Target, an XRE family transcriptional regulator: MYTSAELFNMAADPEASMAAFLNSITLSVPDDASDCIDLDAEKERLSVIWDLAHLSMRELVDRTGLSQTAFAKRAGIPLRTVQNWCAGSRDCPAYVRFLLAEHYNLL

Starting design, a 92-residue minibinder: HDEDYVSYFGLPPDQEADLLQDYLEAWPEANYASGIARGEASSANVDAFMDRLIELIRRIVARKGIPLKEERIREVGFELLRNLSPAYRRSQ

Predicted complex (target, then binder):
């Protein structure tokens, strides 16, 4: 099985489609684990990961309910970096977006 | 105001953000190679992550002409792990 971070990185691939991404769990499940996996729950988890990988940083910050200043301070990220991400002048890497979503309990 | 802002390198805000952005863009290779992206924060995985990260960032700071010592690069890596990785925090 892939980790959440691996799944997030796969979702962020510009060649990925949501349909192909959601089907990846079936291809990655070992036969001896397939009886133990709730596939509907896993597809929902994959859908959340897909959405978070494709949100803008402004949308991600909005979901926390925090100002950019408070968001930056609580995450331990310089404010200018968060400002650059929200303005779109620099892209927040997919794994960082995942870590921030995990930090703020959005997953 | 300025006293509340996070800074890892002690640089002016624009230079700080540029270097941290480059740092974060170099991180995935080190993170996946070390296993930390899988939520494993064992001592060996953290050491492998730090060794790889130091190598990548040292090239970047040399290219940019920033006089940053390897010890500081390593310290920033641990600060970022603490701030961004629940798995690392749980292992402490």
């Amino acid at each position: 099985m892939y980790t959440s971070a691996e799944l997030f990185n796969m979702a962020a691939d510009p060649e990925a489609s949501m349909a192909a991404f959601l089907n990846s769990i079936t291809l990655s499940v070992p036969d001896d684990a397939s009886d133990c996996i709730d596939l509907d729950a896993e597809k929902e988890r994959l859908s959340v990961i897909w959405d978070l990988a494709h949100l803008s940083m402004r949308e991600l910050v909005d979901r926390t309910g925090l100002s950019q200043t408070a968001f930056a301070k609580r995450a331990g990220i310089p404010l200018r970096t968060v400002q650059n991400w929200c303005a779109g002048s620099r892209d927040c890497p997919a794994y960082v977006r995942f870590l921030l979503a995990e930090h703020y309990n959005l997953l | 105001h300025d006293e509340d802002y996070v800074s890892y390198f002690g640089l002016p805000p624009d230079q700080e953000a540029d270097l941290l952005q480059d740092y974060l863009e170099a991180w995935p290779e080190a993170n996946y190679a070390s296993g930390i992206a899988r939520g494993e924060a064992s001592s060996a995985n953290v050491d492998a992550f730090m060794d790889r990260l130091i190598e990548l960032i040292r090239r970047i700071v040399a290219r940019k002409g920033i006089p940053l010592k390897e010890e500081r690069i390593r310290e920033v890596g641990f600060e970022l792990l603490r701030n961004l990785s629940p798995a690392y925090r749980r292992s402490q």

The binder lays its first helix across a mixed surface on the target: positively charged Arg80 and Arg90, a loop from Gly76 to Pro78, and a hydrophobic patch around Trp85, Tyr95 and Val96. All structures and binding effects here are computed, not measured. Each candidate adds one binder mutation to the baseline, the best design so far.

## Candidate 1: D18Y

Q: Binder Asp18, in the first helix, forms a salt bridge with target Arg90. Is D18Y a predicted upgrade or downgrade for binding?

A: A large downgrade, so Asp18 stays. No reliable bound structure emerges, leaving the cause uncertain. A bulky, uncharged ring may fit poorly where a small acid faces arginine.

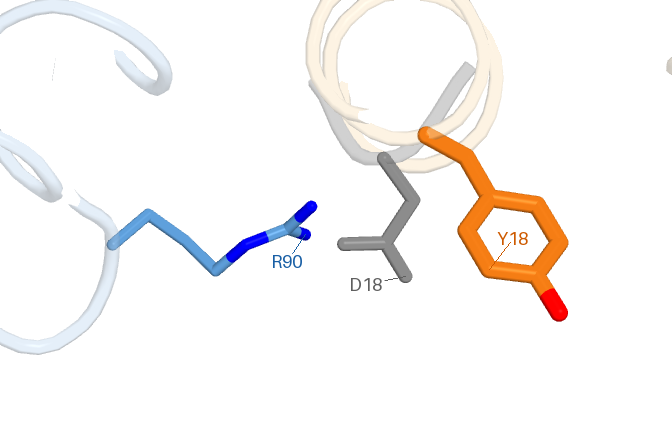
D18Y laid onto the earlier design's pose, with the old side chain gray, the new one orange and target Arg90 blue. Here and below, any dashes link polar atoms that lie close in one sampled model; the description keeps to bonds found in a majority of the models.

## Candidate 2: E25L

Q: Two turns along the helix, binder Glu25 also pairs with target Arg90. Is E25L predicted to bind better than the baseline, worse, or the same?

A: Worse, and it is dropped. Its placement on the target is uncertain. Leucine cannot form a salt bridge, and on this baseline it presumably offers nothing to compensate.

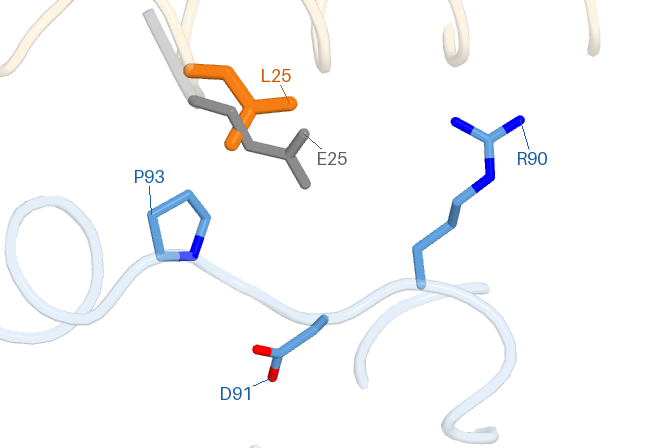
E25L with target Arg90, Asp91 and Pro93.

## Candidate 3: P28Y

Q: Binder Pro28, in the first helix, rests against target Tyr95. Does predicted binding go down after P28Y?

A: Yes, it goes down, and the baseline stands. The modelled complex is too uncertain to read contacts from, but tyrosine may simply be too large for this spot.

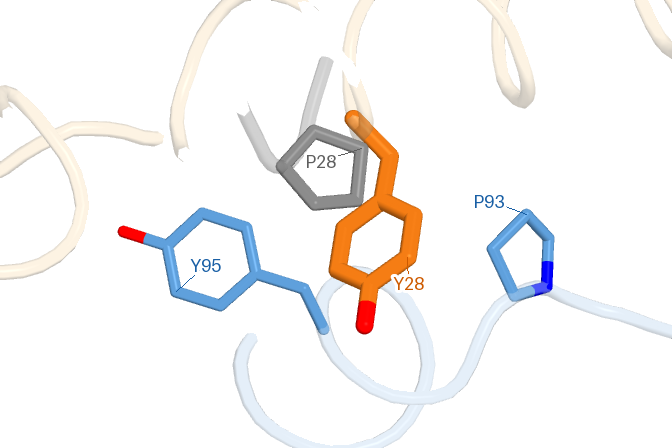
P28Y with target Pro93 and Tyr95.

## Candidate 4: L20F

Q: Binder Leu20, in the first helix, touches target Pro78. How does L20F stack up against the baseline on predicted binding?

A: Ahead of it, and L20F is carried forward. Phe20 keeps target Pro78 and adds Ile77 and Thr81, although binder Asn83 loses touch with target Gly76. The broad ring probably covers this loop and the adjoining helix more fully than leucine can.

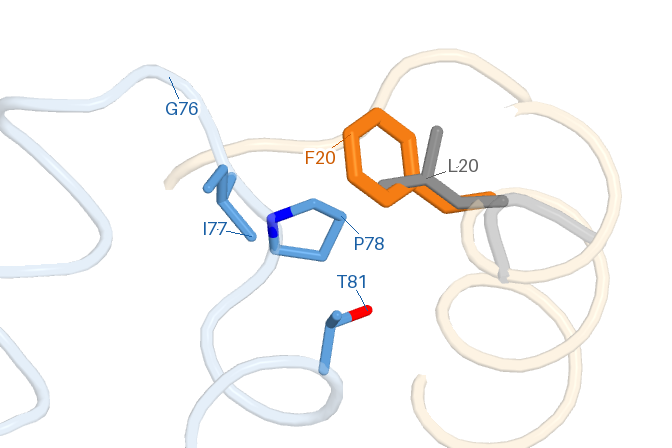
L20F with target Gly76, Ile77, Pro78 and Thr81.

## Candidate 5: H1E

Q: His1, at the binder's N-terminus, has no lasting contact with the target. Is H1E an upgrade or a downgrade in predicted binding?

A: Neither; it is a sideways move and is not kept. Glu1 finds no steady partner either, so its charge is probably too remote to matter.

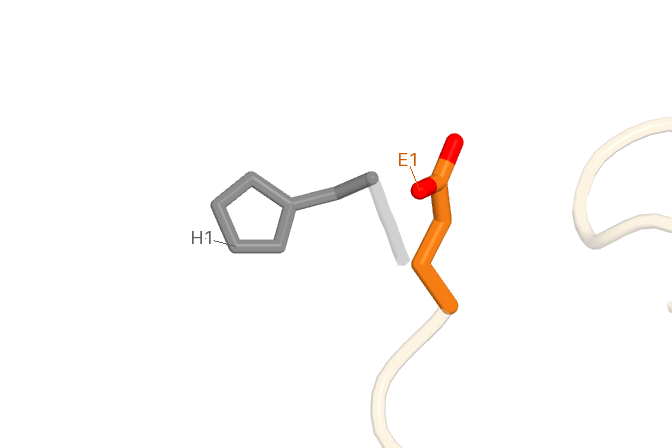
H1E with the old binder laid onto the new pose and no target residue near enough to draw.

## Candidate 6: H1Q

Q: H1Q gives the same unengaged binder position a neutral amide. Is computed binding better, worse, or the same?

A: The same, so His1 remains. Gln1 also makes no stable contact, again suggesting that this tip of the chain lies outside the interface.

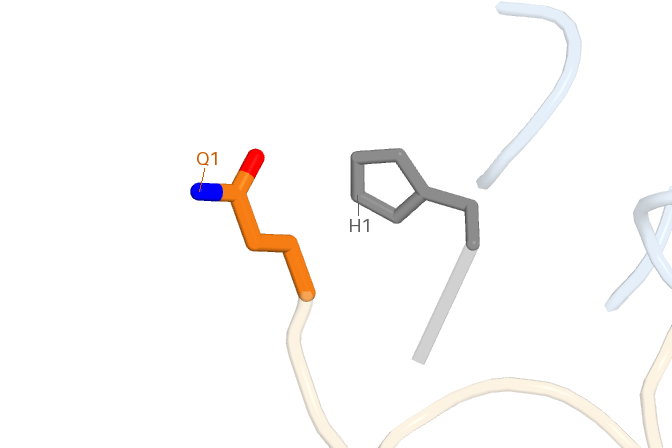
H1Q with the old binder laid onto the new pose and no target residue within drawing range.

## Candidate 7: L84R

Q: In the baseline, Leu84 of the binder's third helix lies against target Leu99. Does L84R lower predicted binding?

A: Yes, it does, and Leu84 stays. Arg84 still touches target Leu99 and adds hydrogen bonds to the backbone of Ala75 and Gly76, so the contacts alone do not explain the decline. Perhaps partly burying a charge costs more than those bonds repay.

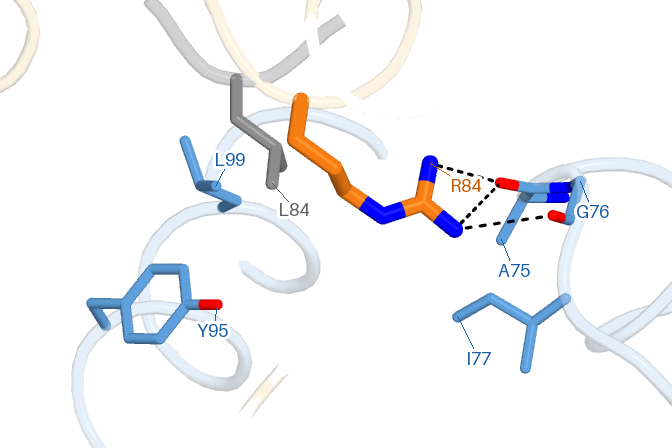
L84R with target Ala75, Gly76, Ile77, Tyr95 and Leu99.

## Candidate 8: P28V

Q: Binder Pro28 still leans on target Tyr95. Where does P28V stand against the baseline on predicted binding?

A: Far ahead, and it joins L20F in the baseline. Val28 touches both Pro93 and Tyr95 of the target. Its binder neighbours gain too: Trp27 reaches target Leu99, Asn31 meets target Tyr95, and Tyr32 forms a hydrogen bond with target Asn9. In exchange, the binder loses Phe20's contact with target Ile77, Leu24's backbone hydrogen bond to target Tyr95, and Glu25's salt bridge to target Arg90.

Proline lacks the backbone NH that a regular helix uses. Valine supplies it, which may let this stretch settle against the target. Tyrosine supplies it too yet fares worse, so compact size probably matters as well.

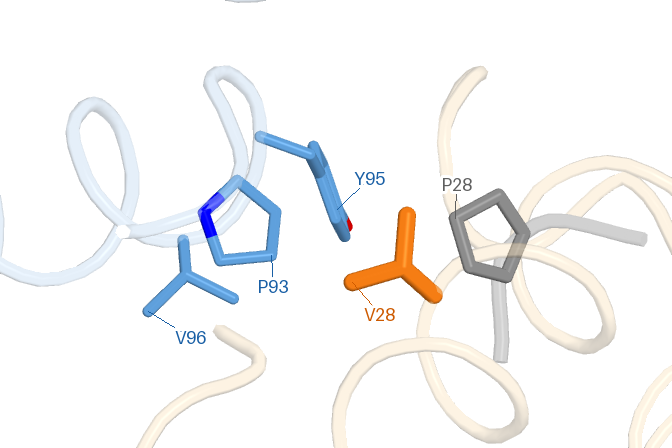
P28V with target Pro93, Tyr95 and Val96.

## Candidate 9: V6L

Q: Val6, in the binder's opening loop, covers target Gly76, Ile77 and Pro78. Is V6L a predicted upgrade or downgrade?

A: Neither, so Val6 stays. Leu6 covers the same residues. Binder Phe20 regains target Ile77 and binder Glu25 its bridge to target Arg90, while binder Glu16 leaves target Pro78. Either aliphatic side chain seems adequate here.

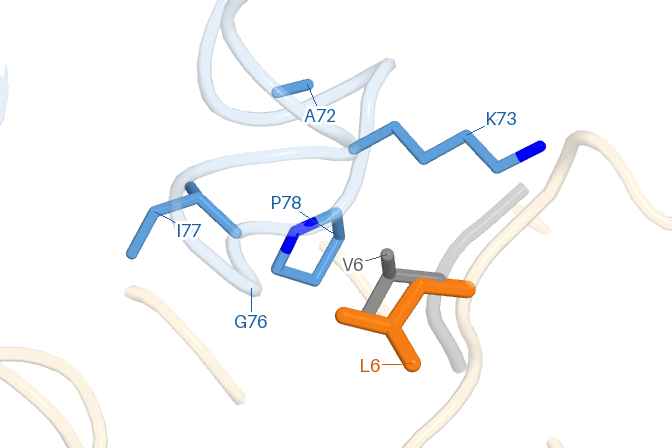
V6L with target Ala72, Lys73, Gly76, Ile77 and Pro78.

## Candidate 10: D18E

Q: D18E lengthens binder Asp18, a salt-bridge partner of target Arg90, by one carbon. Is predicted binding better, worse, or the same?

A: The same, and the baseline holds. Glu18 makes no steady target contact, so this particular bridge appears dispensable. The large penalty for D18Y therefore more likely reflects bulk or the loss of negative charge in the area.

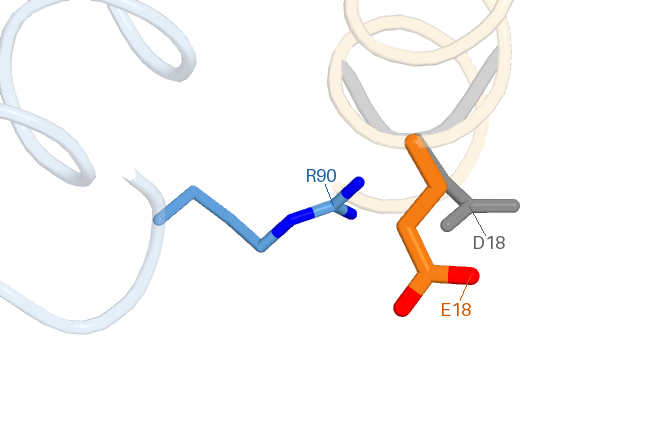
D18E with target Arg90.

## Candidate 11: Y32F

Q: Binder Tyr32, in the first helix, hydrogen-bonds to target Asn9 and touches target Tyr95. Does predicted binding fall when Y32F removes its hydroxyl?

A: No, it stays level, and Tyr32 is retained. Phe32 touches both residues without the hydrogen bond. Binder Glu25 recovers its bridge to target Arg90, and binder Trp27 loses target Tyr95. The hydroxyl seems to add little, perhaps because water is an equally good partner for Asn9.

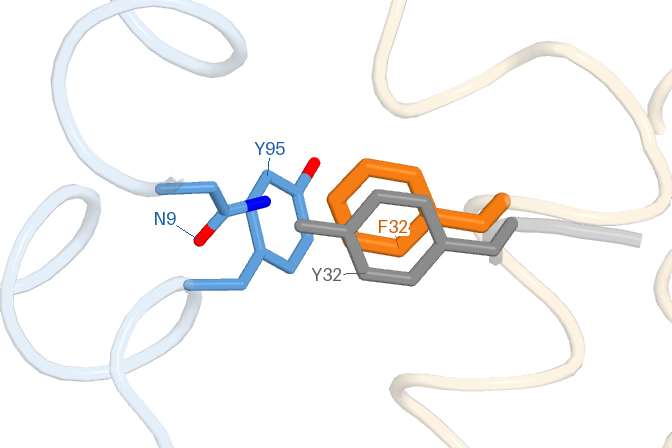
Y32F with target Asn9 and Tyr95.

## Candidate 12: N83S

Q: Binder Asn83, in the third helix, hydrogen-bonds through its backbone to target His103. How does N83S compare with the baseline on predicted binding?

A: Roughly level, so it is not adopted. Ser83 keeps that bond and adds one to the backbone of target Ala75, which may merely replace a bond to water.

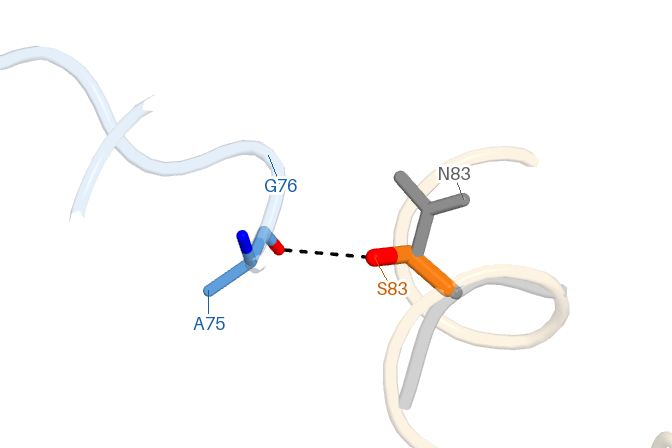
N83S with target Ala75 and Gly76.

## Candidate 13: N83R

Q: N83R puts a long, positive side chain at the same binder position, whose backbone meets target His103. Is that a predicted upgrade or downgrade?

A: Neither, and the baseline is unchanged. Arg83 lies against target Gly76 but gives up the His103 bond, while binder Phe20 regains target Ile77. The gains and the loss may cancel.

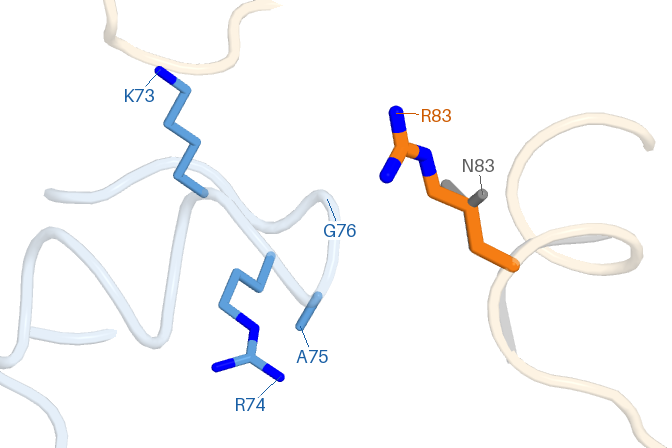
N83R with target Lys73, Arg74, Ala75 and Gly76.

## Candidate 14: N83D

Q: N83D swaps binder Asn83, with its backbone bond to target His103, for an acid of similar shape. Is binding expected to be better, worse, or the same?

A: The same, and Asn83 stays. Asp83 only grazes His103, which suggests that the bond contributes little.

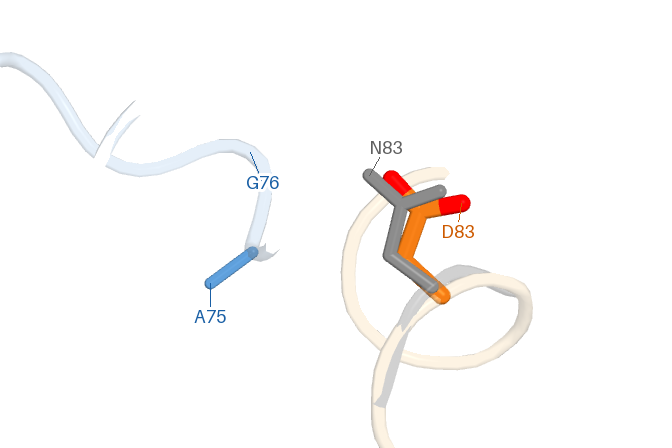
N83D with target Ala75 and Gly76.

## Candidate 15: D14E

Q: Binder Asp14, early in the first helix, forms a salt bridge with target Arg80. Does predicted binding drop after D14E?

A: No, it stays level, and the mutation is set aside. Glu14 hardly meets Arg80. The bridge may be worth little in water, or a nearby negative charge may suffice.

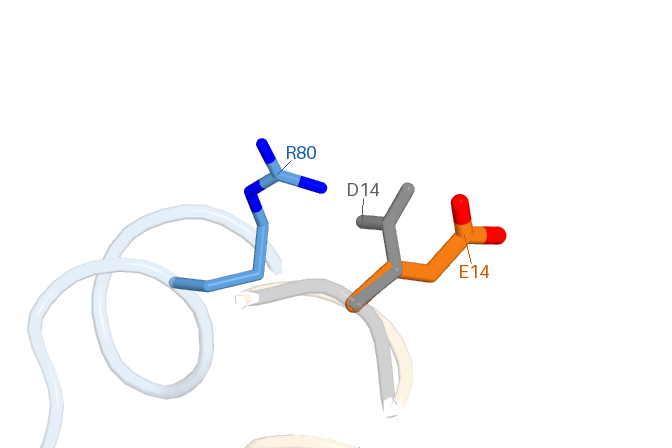
D14E with target Arg80.

## Candidate 16: N83F

Q: N83F places an aromatic ring where binder Asn83 makes its backbone bond to target His103. How does it stack up against the baseline on modelled binding?

A: Roughly level, so Asn83 remains. Phe83 preserves the bond and rests on target Ala75 and Gly76, and binder Phe20 regains target Ile77. With small, charged and aromatic residues all faring alike, position 83 probably sits on a tolerant rim.

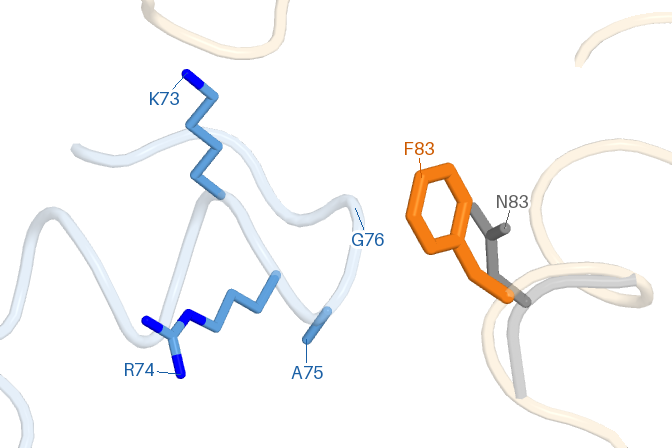
N83F with target Lys73, Arg74, Ala75 and Gly76.

## Candidate 17: F20Q

Q: Binder Phe20 presses against target Pro78 and Thr81. For predicted binding, is F20Q an upgrade or a downgrade?

A: A downgrade, so Phe20 is kept. Gln20 touches Pro78 and hydrogen-bonds to Thr81. In the binder's opening loop, Val6 loses target Gly76 and Ile77, and Tyr8 its packing against Gly76. Binder Asn83 and Leu84 pick up target Ala75 and His103, respectively. The ring likely holds together a hydrophobic cluster that a polar amide cannot sustain.

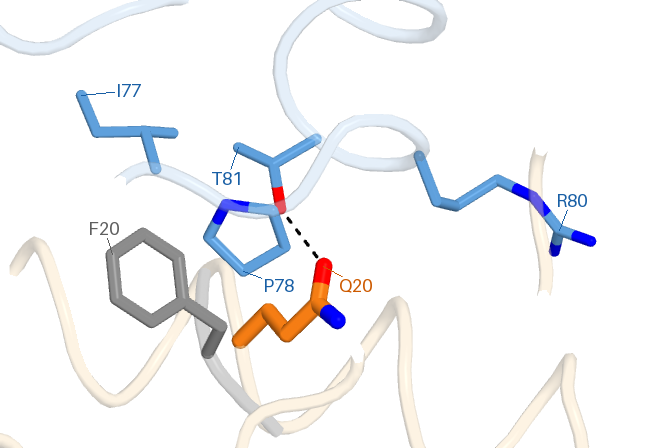
F20Q with target Ile77, Pro78, Arg80 and Thr81.

## Candidate 18: E25M

Q: Binder Glu25 now only brushes target Arg90 and Pro93. Is E25M predicted to bind better, worse, or the same?

A: The same, and it is not carried forward. Met25 settles against Pro93 and binder Phe20 regains target Ile77, but binder Asp22 loses its bridge to target Arg90. Unlike E25L, this mutation replaces a glutamate that is already unpaired, which may explain the milder result. Both baseline and side chain differ, however, so the cause is not isolated.

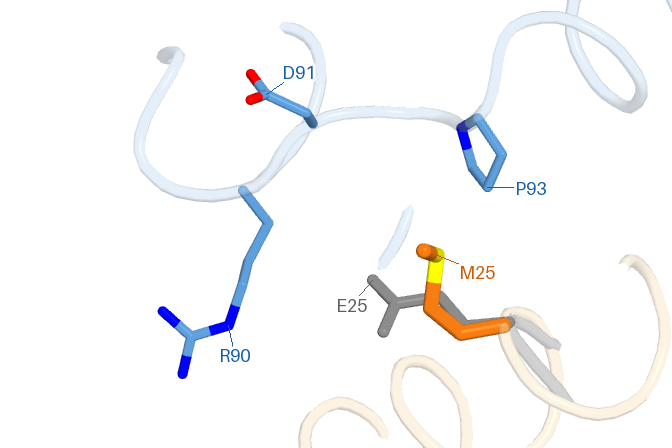
E25M with target Arg90, Asp91 and Pro93.

## What the predictions favor

The best design is L20F/P28V, predicted to bind far better than the start: HDEDYVSYFGLPPDQEADLFQDYLEAWVEANYASGIARGEASSANVDAFMDRLIELIRRIVARKGIPLKEERIREVGFELLRNLSPAYRRSQ

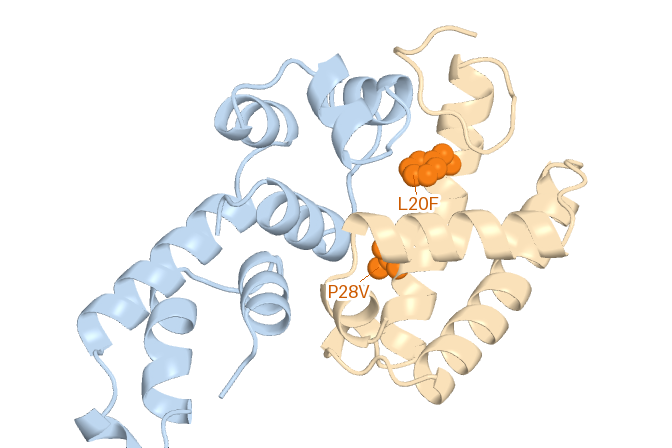
The whole final complex, with the target pale blue, the binder pale orange and the L20F/P28V side chains as orange spheres.

The predictions favor well-fitted hydrophobic side chains along the binder's first helix. At position 20, over target Pro78 and Thr81, phenylalanine outranks both leucine and glutamine. At position 28, against target Pro93 and Tyr95, compact valine far outranks proline, while tyrosine does worse than proline. In the third helix, leucine suits position 84, beside target Leu99, better than arginine does.

Other binder residues fill out the modelled interface, though no candidate tests them. Tyr8 lies on target Gly76 and Pro78, Gln21 hydrogen-bonds to target Trp85 and the Asp91 backbone, Leu24 covers target Trp85 and Val96, and Trp27 covers target Tyr95 and Leu99.

Acids at binder positions 14, 18 and 22 complement target Arg80 and Arg90, although the exact pairing at 14 and 18 seems unimportant. Binder positions 1, 6, 32 and 83 tolerate the mutations tried, and extra contacts at 83 bring no predicted gain. The predictions argue against a bulky ring at 18 or 28, a polar amide at 20, a positive charge at 84, and leucine in place of Glu25 while that acid pairs with target Arg90.